A binder for the DUF1697 domain-containing protein from Bacteroidota had to solve a problem of mixed chemistry. The site combined basic side chains and serine-rich loops with a few exposed nonpolar groups, so covering it meant giving polar atoms new partners in exchange for the water they lost.

The target sequence was: MTTYISILRGINVSGHRMIKMEALKKICTDLNFTNVQTYIQSGNIIFQSKMTDSKKISETITKNIAKVFDFDVPVITLTQTELETVINSNPFLNDKSKNPAFLHVTFLSDKPVKQNIEQLRHVDLKNDNFEIVDKAIYLYCPDSYSKSKLTNSLLETKLKVTATTRNWKTTNELFKMTTKL

The starting minibinder, 71 residues long, was: MSEKLTKQLILIAEEIFLLLKNKKFKELKEKLKEYKKQGYKASDIKEFIEKQFGDKIDIADVDEVIEKVWQ

Modelled complex:
């Protein structure tokens, strides 16, 4: 049994991709995932499974959402250990002057290729900054995320991978929840 | 930013957040269109939602919905 976190891209924020959290939990329990918990309505799922492949889990969740709701939801899945590594690898925390309220993590479906990363570095980000570590992007947005160009859409367009962002507080809460299973 | 605009954005952000939380997306789209016509900036509405309700909603997902109205 491995503890996983699955992060869904873009549900419950428009008239499209509407999923009640109870229905999402039912899909997960029907897949034999256990101890299923959700956090807020944005598609953060914590569960345990005997499955050993995070990409296969993402594909399985995406397929079953499509079967039940007839729409496509990209899913990124991490093990508890992988999420712990993400939390412990935030380079912006090495600088005490950086307020954690301005930190975000963008989870990626795959490691982006270097050529695409270089294209992203040419975007004028003003005071915002990012650092890419494996399949995660750490964002520092001192003028707020809401005013930043570092959106899921820009990152997906430039990096050619699926991207789903959570603020630093949510990222840590998801990890904390995995320790309580 | 003026004190008047700040007070207006605080109230707008709360209204938009409640529409999102209660999944009233038709009303949400109508209200966002109304605020766009009144000259509010999408980035200011998003910022005030983030500041007031950022621990209750993922602003990155909301960003796309709000920006779609301003297109």
């Amino acid at each position: 049994m491995t503890t996983y976190i699955s992060i869904l891209r873009g549900i419950n924020v428009s008239g499209h991709r509407m999923i009640k959290m109870e229905a999402l939990k039912k899909i997960c329990t029907d897949l034999n995932f256990t101890n299923v918990q959700t956090y807020i309505q944005s598609g953060n799922i914590i569960f345990q499974s005997k499955m050993t492949d995070s990409k296969k889990i993402s594909e399985t969740i995406t397929k079953n959402i499509a079967k039940v709701f007839d729409f496509d939801v990209p899913v990124i899945t991490l093990t508890q250990t992988e999420l712990e590594t993400v939390i412990n690898s935030n380079p912006f925390l090495n600088d005490k002057s950086k307020n954690p309220a301005f930190l975000h993590v963008t989870f990626l479906s795959d490691k982006p290729v270097k050529q695409n990363i270089e294209q992203l570095r040419h975007v004028d980000l003003k005071n915002d900054n990012f650092e890419i570590v494996d399949k995660a992007i750490y964002l520092y947005c001192p003028d707020s995320y809401s005013k930043s160009k570092l959106t899921n859409s820009l990152l997906e367009t430039k990096l050619k991978v699926t991207a789903t962002t959570r603020n630093w507080k949510t990222t840590n809460e998801l990890f904390k929840m995995t320790t309580k299973l | 930013m003026s004190e008047k605009l700040t007070k207006q954005l605080i109230l707008i952000a709360e209204e938009i957040f409640l529409l999102l939380k209660n999944k009233k997306f038709k009303e949400l789209k109508e209200k966002l269109k109304e605020y766009k016509k009144q000259g509010y900036k999408a980035s200011d509405i998003k910022e005030f939602i983030e500041k007031q309700f950022g621990d209750k909603i993922d602003i990155a997902d909301v960003d796309e919905v709000i920006e779609k109205v301003w297109q």

All structures, and the direction of every change in binding, came from computation and were not checked by measurement. Each design carried a single replacement and was compared with its parent, the highest-ranked sequence at that point.

The replacement F25→L, in helix 2 of the binder, was predicted to impair binding severely. In the parent, the phenylalanine ring lay against the target's N12, V13, S14, G15 and M18, whereas the leucine design could not be placed reliably on the target. Leucine is also hydrophobic, so the loss suggested that this loop needed the breadth of a flat ring. The starting sequence remained the parent.

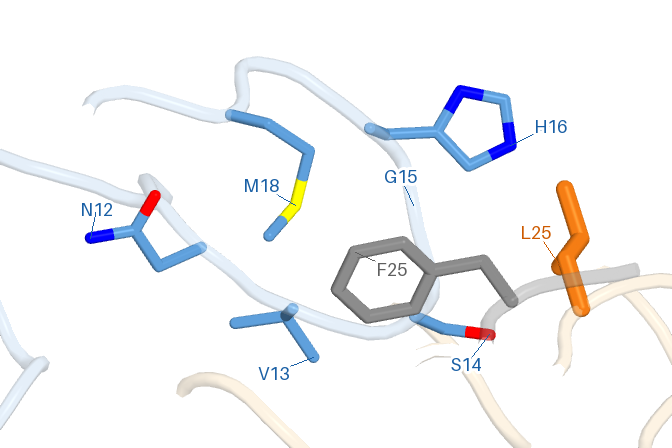
F25→L is shown with target residues N12, V13, S14, G15, H16 and M18, with the old side chain in gray, the new one in orange and the target's residues in blue. Dashes in these pictures mark polar contacts in a single prediction; some don't hold up in repeat predictions, and the text doesn't count them.

With V69→F, in helix 4, the design ranked higher than its parent. Valine had made no consistent contact with the target, while phenylalanine reached the target's S14. Elsewhere, the binder's E64 lost its hydrogen bond to target S153. The larger side chain probably helped by extending the covered surface along the loop, and F69 was carried forward.

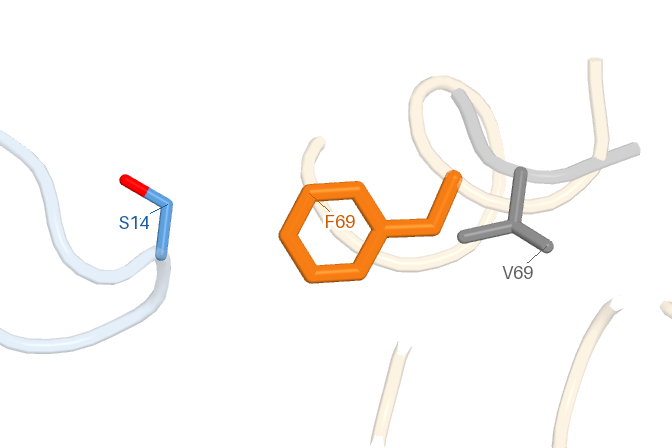
V69→F is shown with target residue S14.

K68→H, at the preceding position of helix 4, was predicted to impair binding. Lysine had only grazed the target's H16, and histidine made an equally marginal contact with target S14. Binder K23 gained packing against target N12, and binder D61 gained a hydrogen bond to target S42. These contacts did not explain the decline, and lysine was retained.

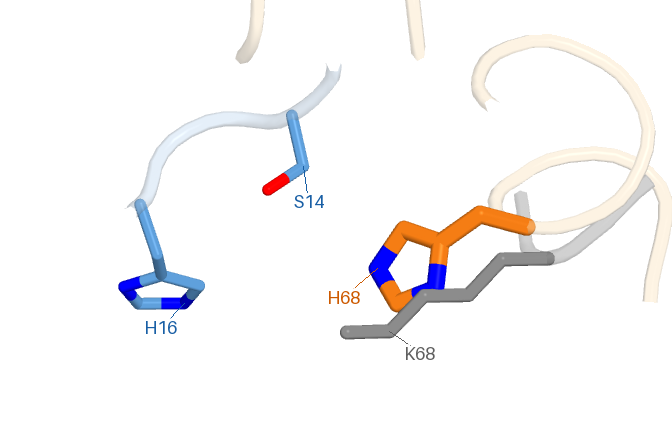
K68→H is shown with target residues S14 and H16.

The design carrying S43→W, in helix 3, ranked far lower than the parent. The small serine had rested against the target's K147, and with tryptophan no dependable binding arrangement emerged. There was probably too little room for an indole ring where this helix met the target, and the replacement was dropped.

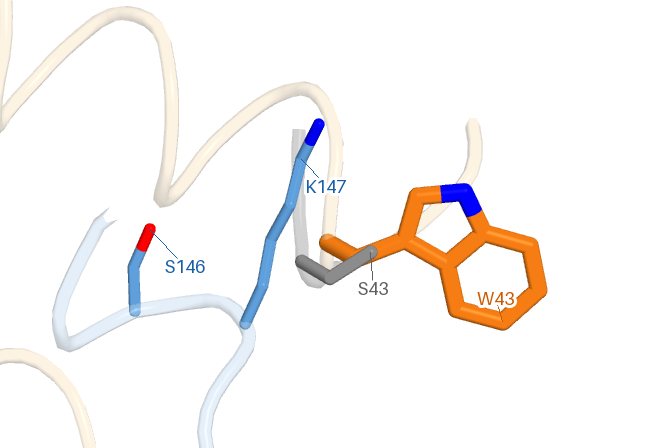
S43→W is shown with target residues S146 and K147.

One turn along helix 3, K46→Y was predicted to impair binding greatly. Lysine had packed against the target's S146 and formed a hydrogen bond to it through its own backbone. The tyrosine complex was too uncertain for contacts to be assigned. Tyrosine offers the same backbone atoms, so the likely difficulty was its rigid ring, which may have prevented the close approach that a flexible chain allowed. The parent kept K46.

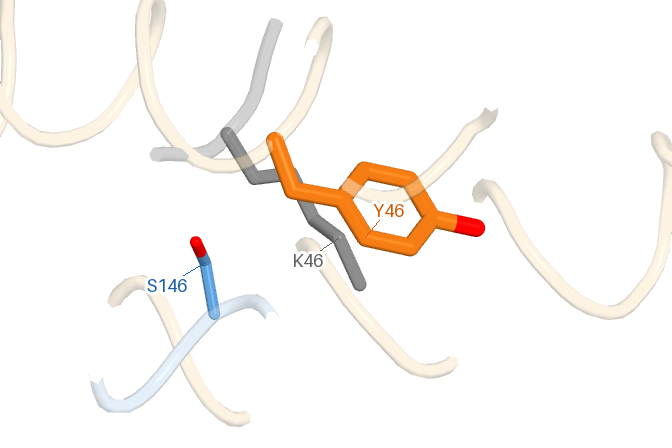
K46→Y is shown with target residue S146.

K68→Y, in helix 4, ranked lower than the parent. In place of lysine's glancing contact with target H16, tyrosine packed against target S14, and binder E64 gained a hydrogen bond to target N152. However, the binder's F25 and D61 both lost their packing against the target's V13. Histidine and tyrosine each put a ring near the target's S14 and gave up lysine's full positive charge, and either feature could have been unfavorable. Lysine again stayed.

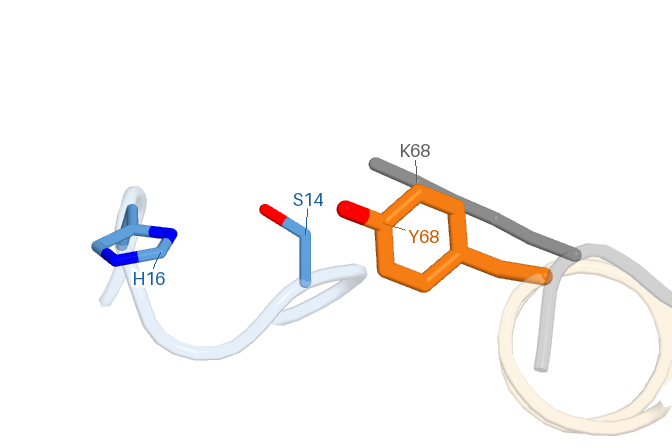
K68→Y is shown with target residues S14 and H16.

For E64→K, also in helix 4, the prediction was a large impairment of binding. Glutamate had formed a salt bridge with the target's R9, and the lysine design had no well-defined position on the target. Reversing the charge presumably turned attraction to that arginine into repulsion. The replacement was not kept.

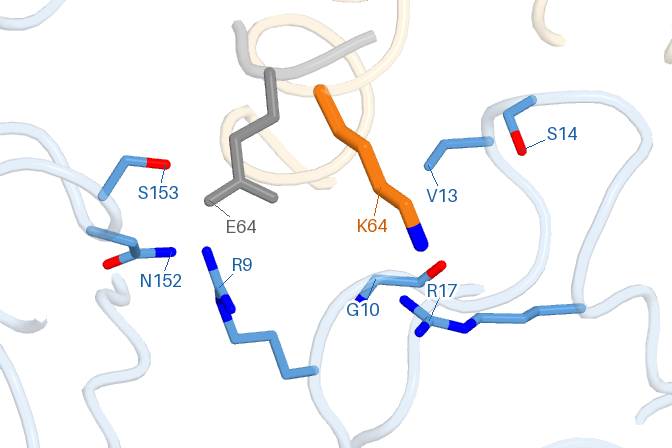
E64→K is shown laid onto the parent's pose, with target residues R9, G10, V13, S14, R17, N152 and S153.

D61→K, near the start of helix 4, placed the design far lower in the ranking. Aspartate had paired with the target's R166, hydrogen-bonded to the backbone of target G10, and fitted against target G10 and V13. No credible complex was obtained with lysine. A longer, positive side chain can neither pair with arginine nor accept a backbone hydrogen bond, which probably accounted for the result. The parent kept D61.

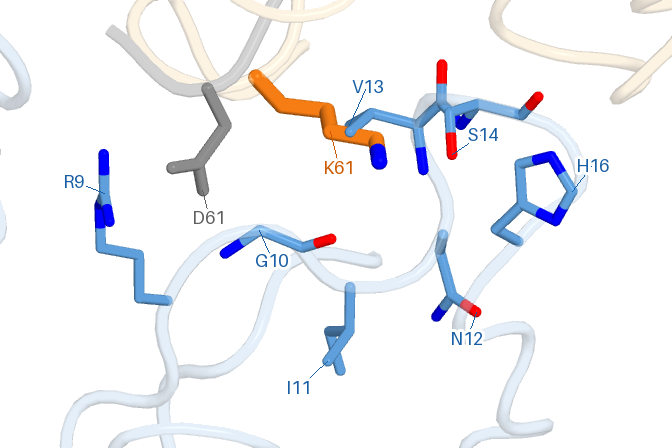
D61→K is shown laid onto the parent's pose, with target residues R9, G10, I11, N12, V13, S14 and H16.

The replacement I59→G, at the beginning of helix 4, was predicted to impair binding sharply. Isoleucine had lain against the target's Y145, and the glycine design could not be positioned with confidence. Glycine removed that nonpolar surface and also tends to loosen helices, so lost packing and a less stable binder were both plausible causes. Isoleucine was retained.

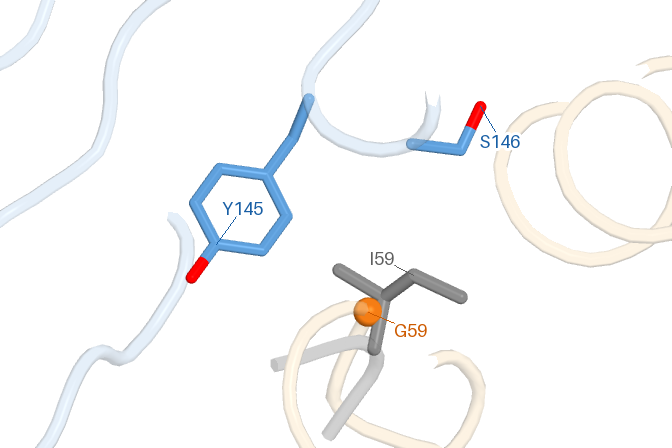
I59→G is shown with target residues Y145 and S146.

In the loop between helices 3 and 4, K56→I ranked far lower than the parent. Lysine had only brushed the target's I40, yet isoleucine left the binding arrangement unresolved. So slight a contact did not explain the size of the effect. A hydrophobic, β-branched residue may have suited the binder's loop poorly, and the design was set aside.

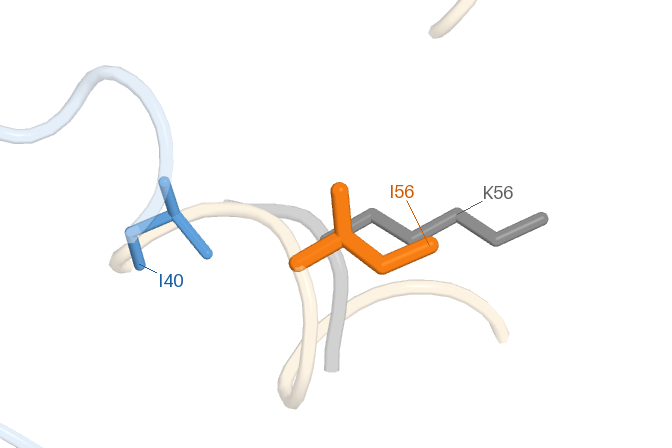
K56→I is shown with target residue I40.

V65→T, in helix 4, was predicted to improve binding. Valine had packed against the target's V13 and S14. Threonine, which has nearly the same shape, preserved that packing and added a hydrogen bond to the backbone of target V13, the likely source of the gain. Elsewhere, binder E47 gained packing against target S144 and a hydrogen bond from its backbone to target S146. Binder D55 lost its salt bridge with target K169, and binder D58 lost its hydrogen bond to target S42. The design containing T65 and F69 became the parent.

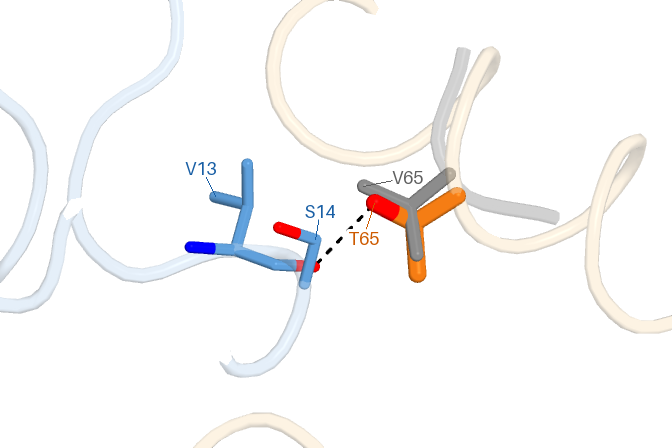
V65→T is shown with target residues V13 and S14.

The design with K21→I, in helix 1, ranked about level with the parent. Both side chains made only marginal contact with the target's Q41. Binder D55 regained its salt bridge with target K169, and binder T65 and K68 formed hydrogen bonds to the target's S14 backbone and H16, respectively. In exchange, binder E47 lost its backbone hydrogen bond to target S146, binder A60 its packing against target T165, and binder D61 its salt bridge with target R166. These shifts appeared to cancel, and the replacement was not adopted.

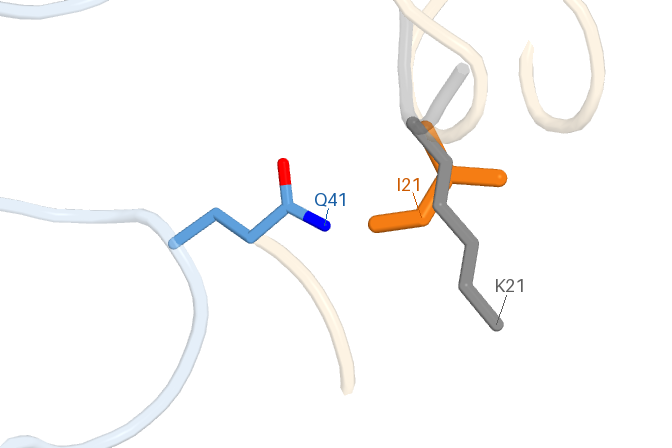
K21→I is shown with target residue Q41.

E50→F, in helix 3, was predicted to impair binding severely. Glutamate had sat against the target's S144 and Y145, with hydrogen bonds to the backbone of target Y145 and S146 and to that serine's side chain. The phenylalanine design gave no trustworthy complex. A carboxylate is well suited to exposed backbone amides at the start of a helix, and a nonpolar ring would probably have covered them without satisfying them. The parent was unchanged.

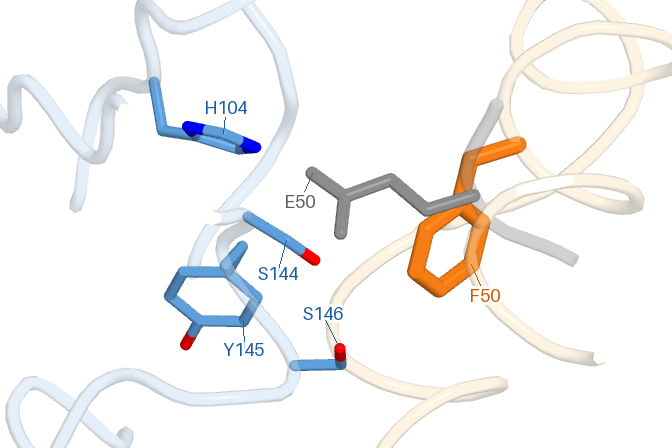
E50→F is shown with target residues H104, S144, Y145 and S146.

With D63→Y, in helix 4, the design ranked lower. Aspartate had scarcely reached the target's T151, whereas tyrosine packed against target Y145 and S146. Binder E50 gained a hydrogen bond to target S144, and binder D55 and D61 gained salt bridges with target K169 and R9, respectively. On helix 3, however, S43 lost its packing and D44 its salt bridge with the target's K147, and binder K46 lost its backbone hydrogen bond to target S146. The bulky ring may have made its contacts at the expense of the neighboring helix, and it was not carried forward.

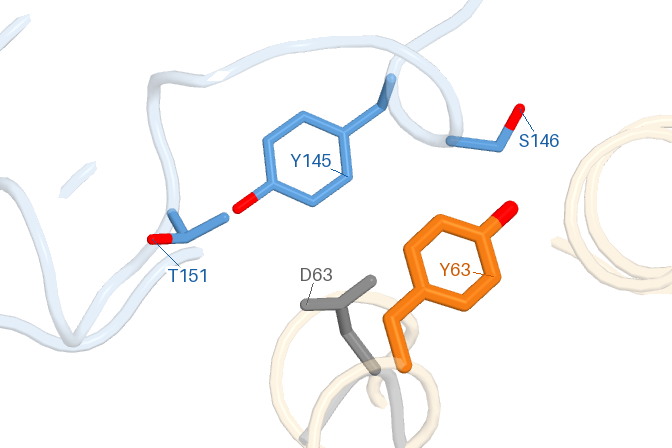
D63→Y is shown with target residues Y145, S146 and T151.

The replacement E47→N, in helix 3, ranked far lower than the parent. Glutamate had packed against the target's S144 and K147 and formed a salt bridge with that lysine. Asparagine still touched target K147, kept the hydrogen bond from its own backbone to target S146, and exchanged packing for a hydrogen bond at target S144. The salt bridge was gone, which suggested that a neutral hydrogen bond was a poor substitute for charge pairing here. Glutamate was kept.

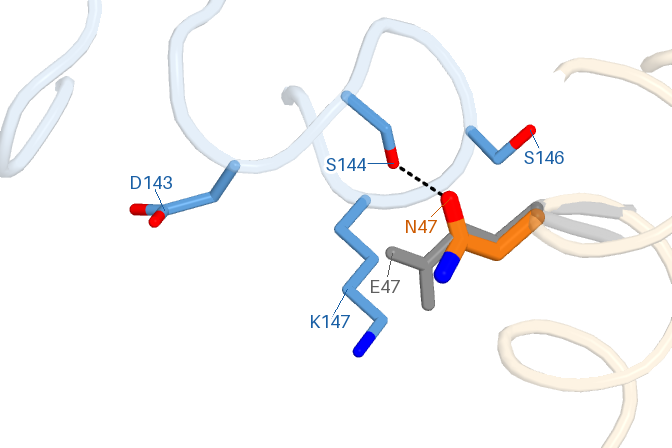
E47→N is shown with target residues D143, S144, S146 and K147.

D63→N, in helix 4, was predicted to improve binding greatly. Where aspartate had only skimmed target T151, asparagine packed against the target's S146 and hydrogen-bonded to it. Binder D55 gained a hydrogen bond to target N167 and a salt bridge with target K169, and binder D61 paired with target R9. Binder E47 lost its backbone hydrogen bond to target S146, while binder D58 and I59 ceased to pack against target R166 and Y145, respectively. Tyrosine had also removed the charge at this position, so neutrality alone was unlikely to be enough. A compact amide, able to donate as well as accept hydrogen bonds, probably engaged the serine without crowding helix 3. This design became the parent.

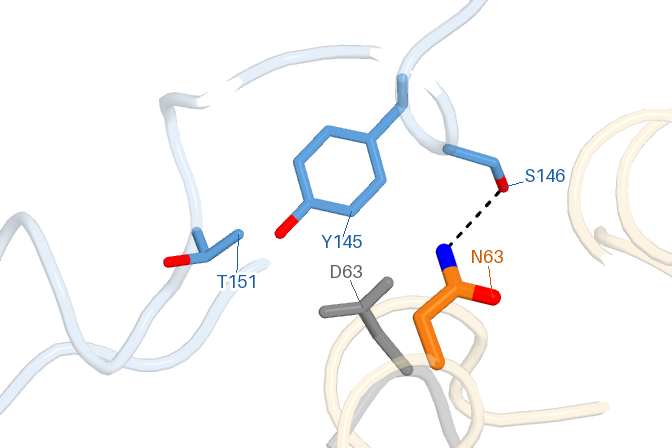
D63→N is shown with target residues Y145, S146 and T151.

I57→H, in the loop before helix 4, ranked far lower than that parent. Isoleucine had lightly touched the target's I40 and S42, and histidine remained in faint contact with target I40 alone. Binder D58 gained packing against target S42 and R166 but lost its backbone hydrogen bond to that serine. Binder D55 also lost its hydrogen bond to target N167, and binder D61 its salt bridge with target R9. Isoleucine may have supported a loop shape that oriented these polar neighbors, and it was retained.

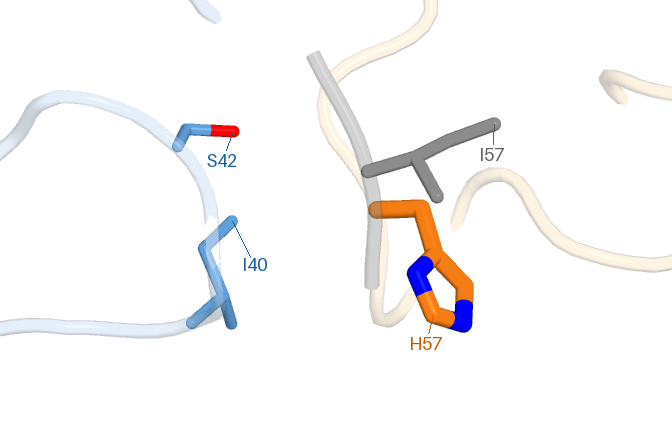
I57→H is shown with target residues I40 and S42.

The best design overall combined D63→N, V65→T and V69→F. It ranked far higher than the starting sequence, and its interface was modelled with confidence.

Its sequence was: MSEKLTKQLILIAEEIFLLLKNKKFKELKEKLKEYKKQGYKASDIKEFIEKQFGDKIDIADVNETIEKFWQ

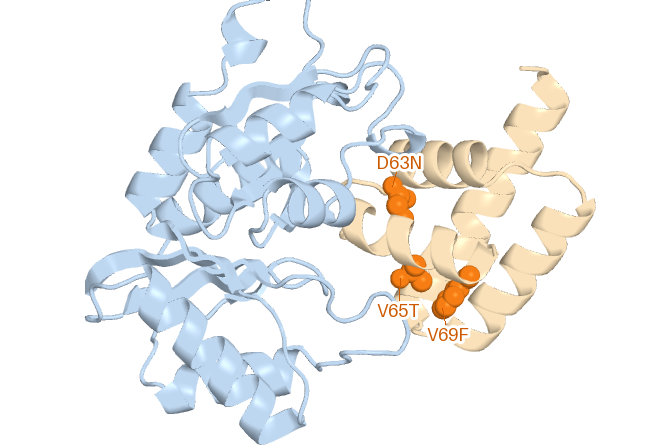
The final complex is shown with the target in pale blue, the binder in pale orange and the side chains that differ from the start as orange spheres.

Taken together, the predictions favored acidic binder residues opposite the target's basic ones: E47 facing target K147, and D61 and E64 facing target R9. Binder D44, D55 and D58 formed further salt bridges with target K147, K169 and R166, respectively, although they were never varied. The predictions also favored well-fitted hydrogen-bonding side chains, namely binder E50 at the backbone of target Y145 and S146, binder N63 at target S146, and binder T65 at the backbone of target V13. Aromatic rings were preferred at binder positions 25 and 69, near the target loop containing S14, though F69 was no longer among the steady contacts in the final model.

The changes the predictions disfavored were reversing or removing paired negative charges and introducing rings at binder positions 43, 46, 50, 63 or 68. They also argued for preserving the binder's K56, I57 and I59, which may have shaped the interface despite little direct contact in the final design. Overall, they favored a binder that complemented the site's positive charge and reached its backbone and serine groups with polar side chains of little added bulk.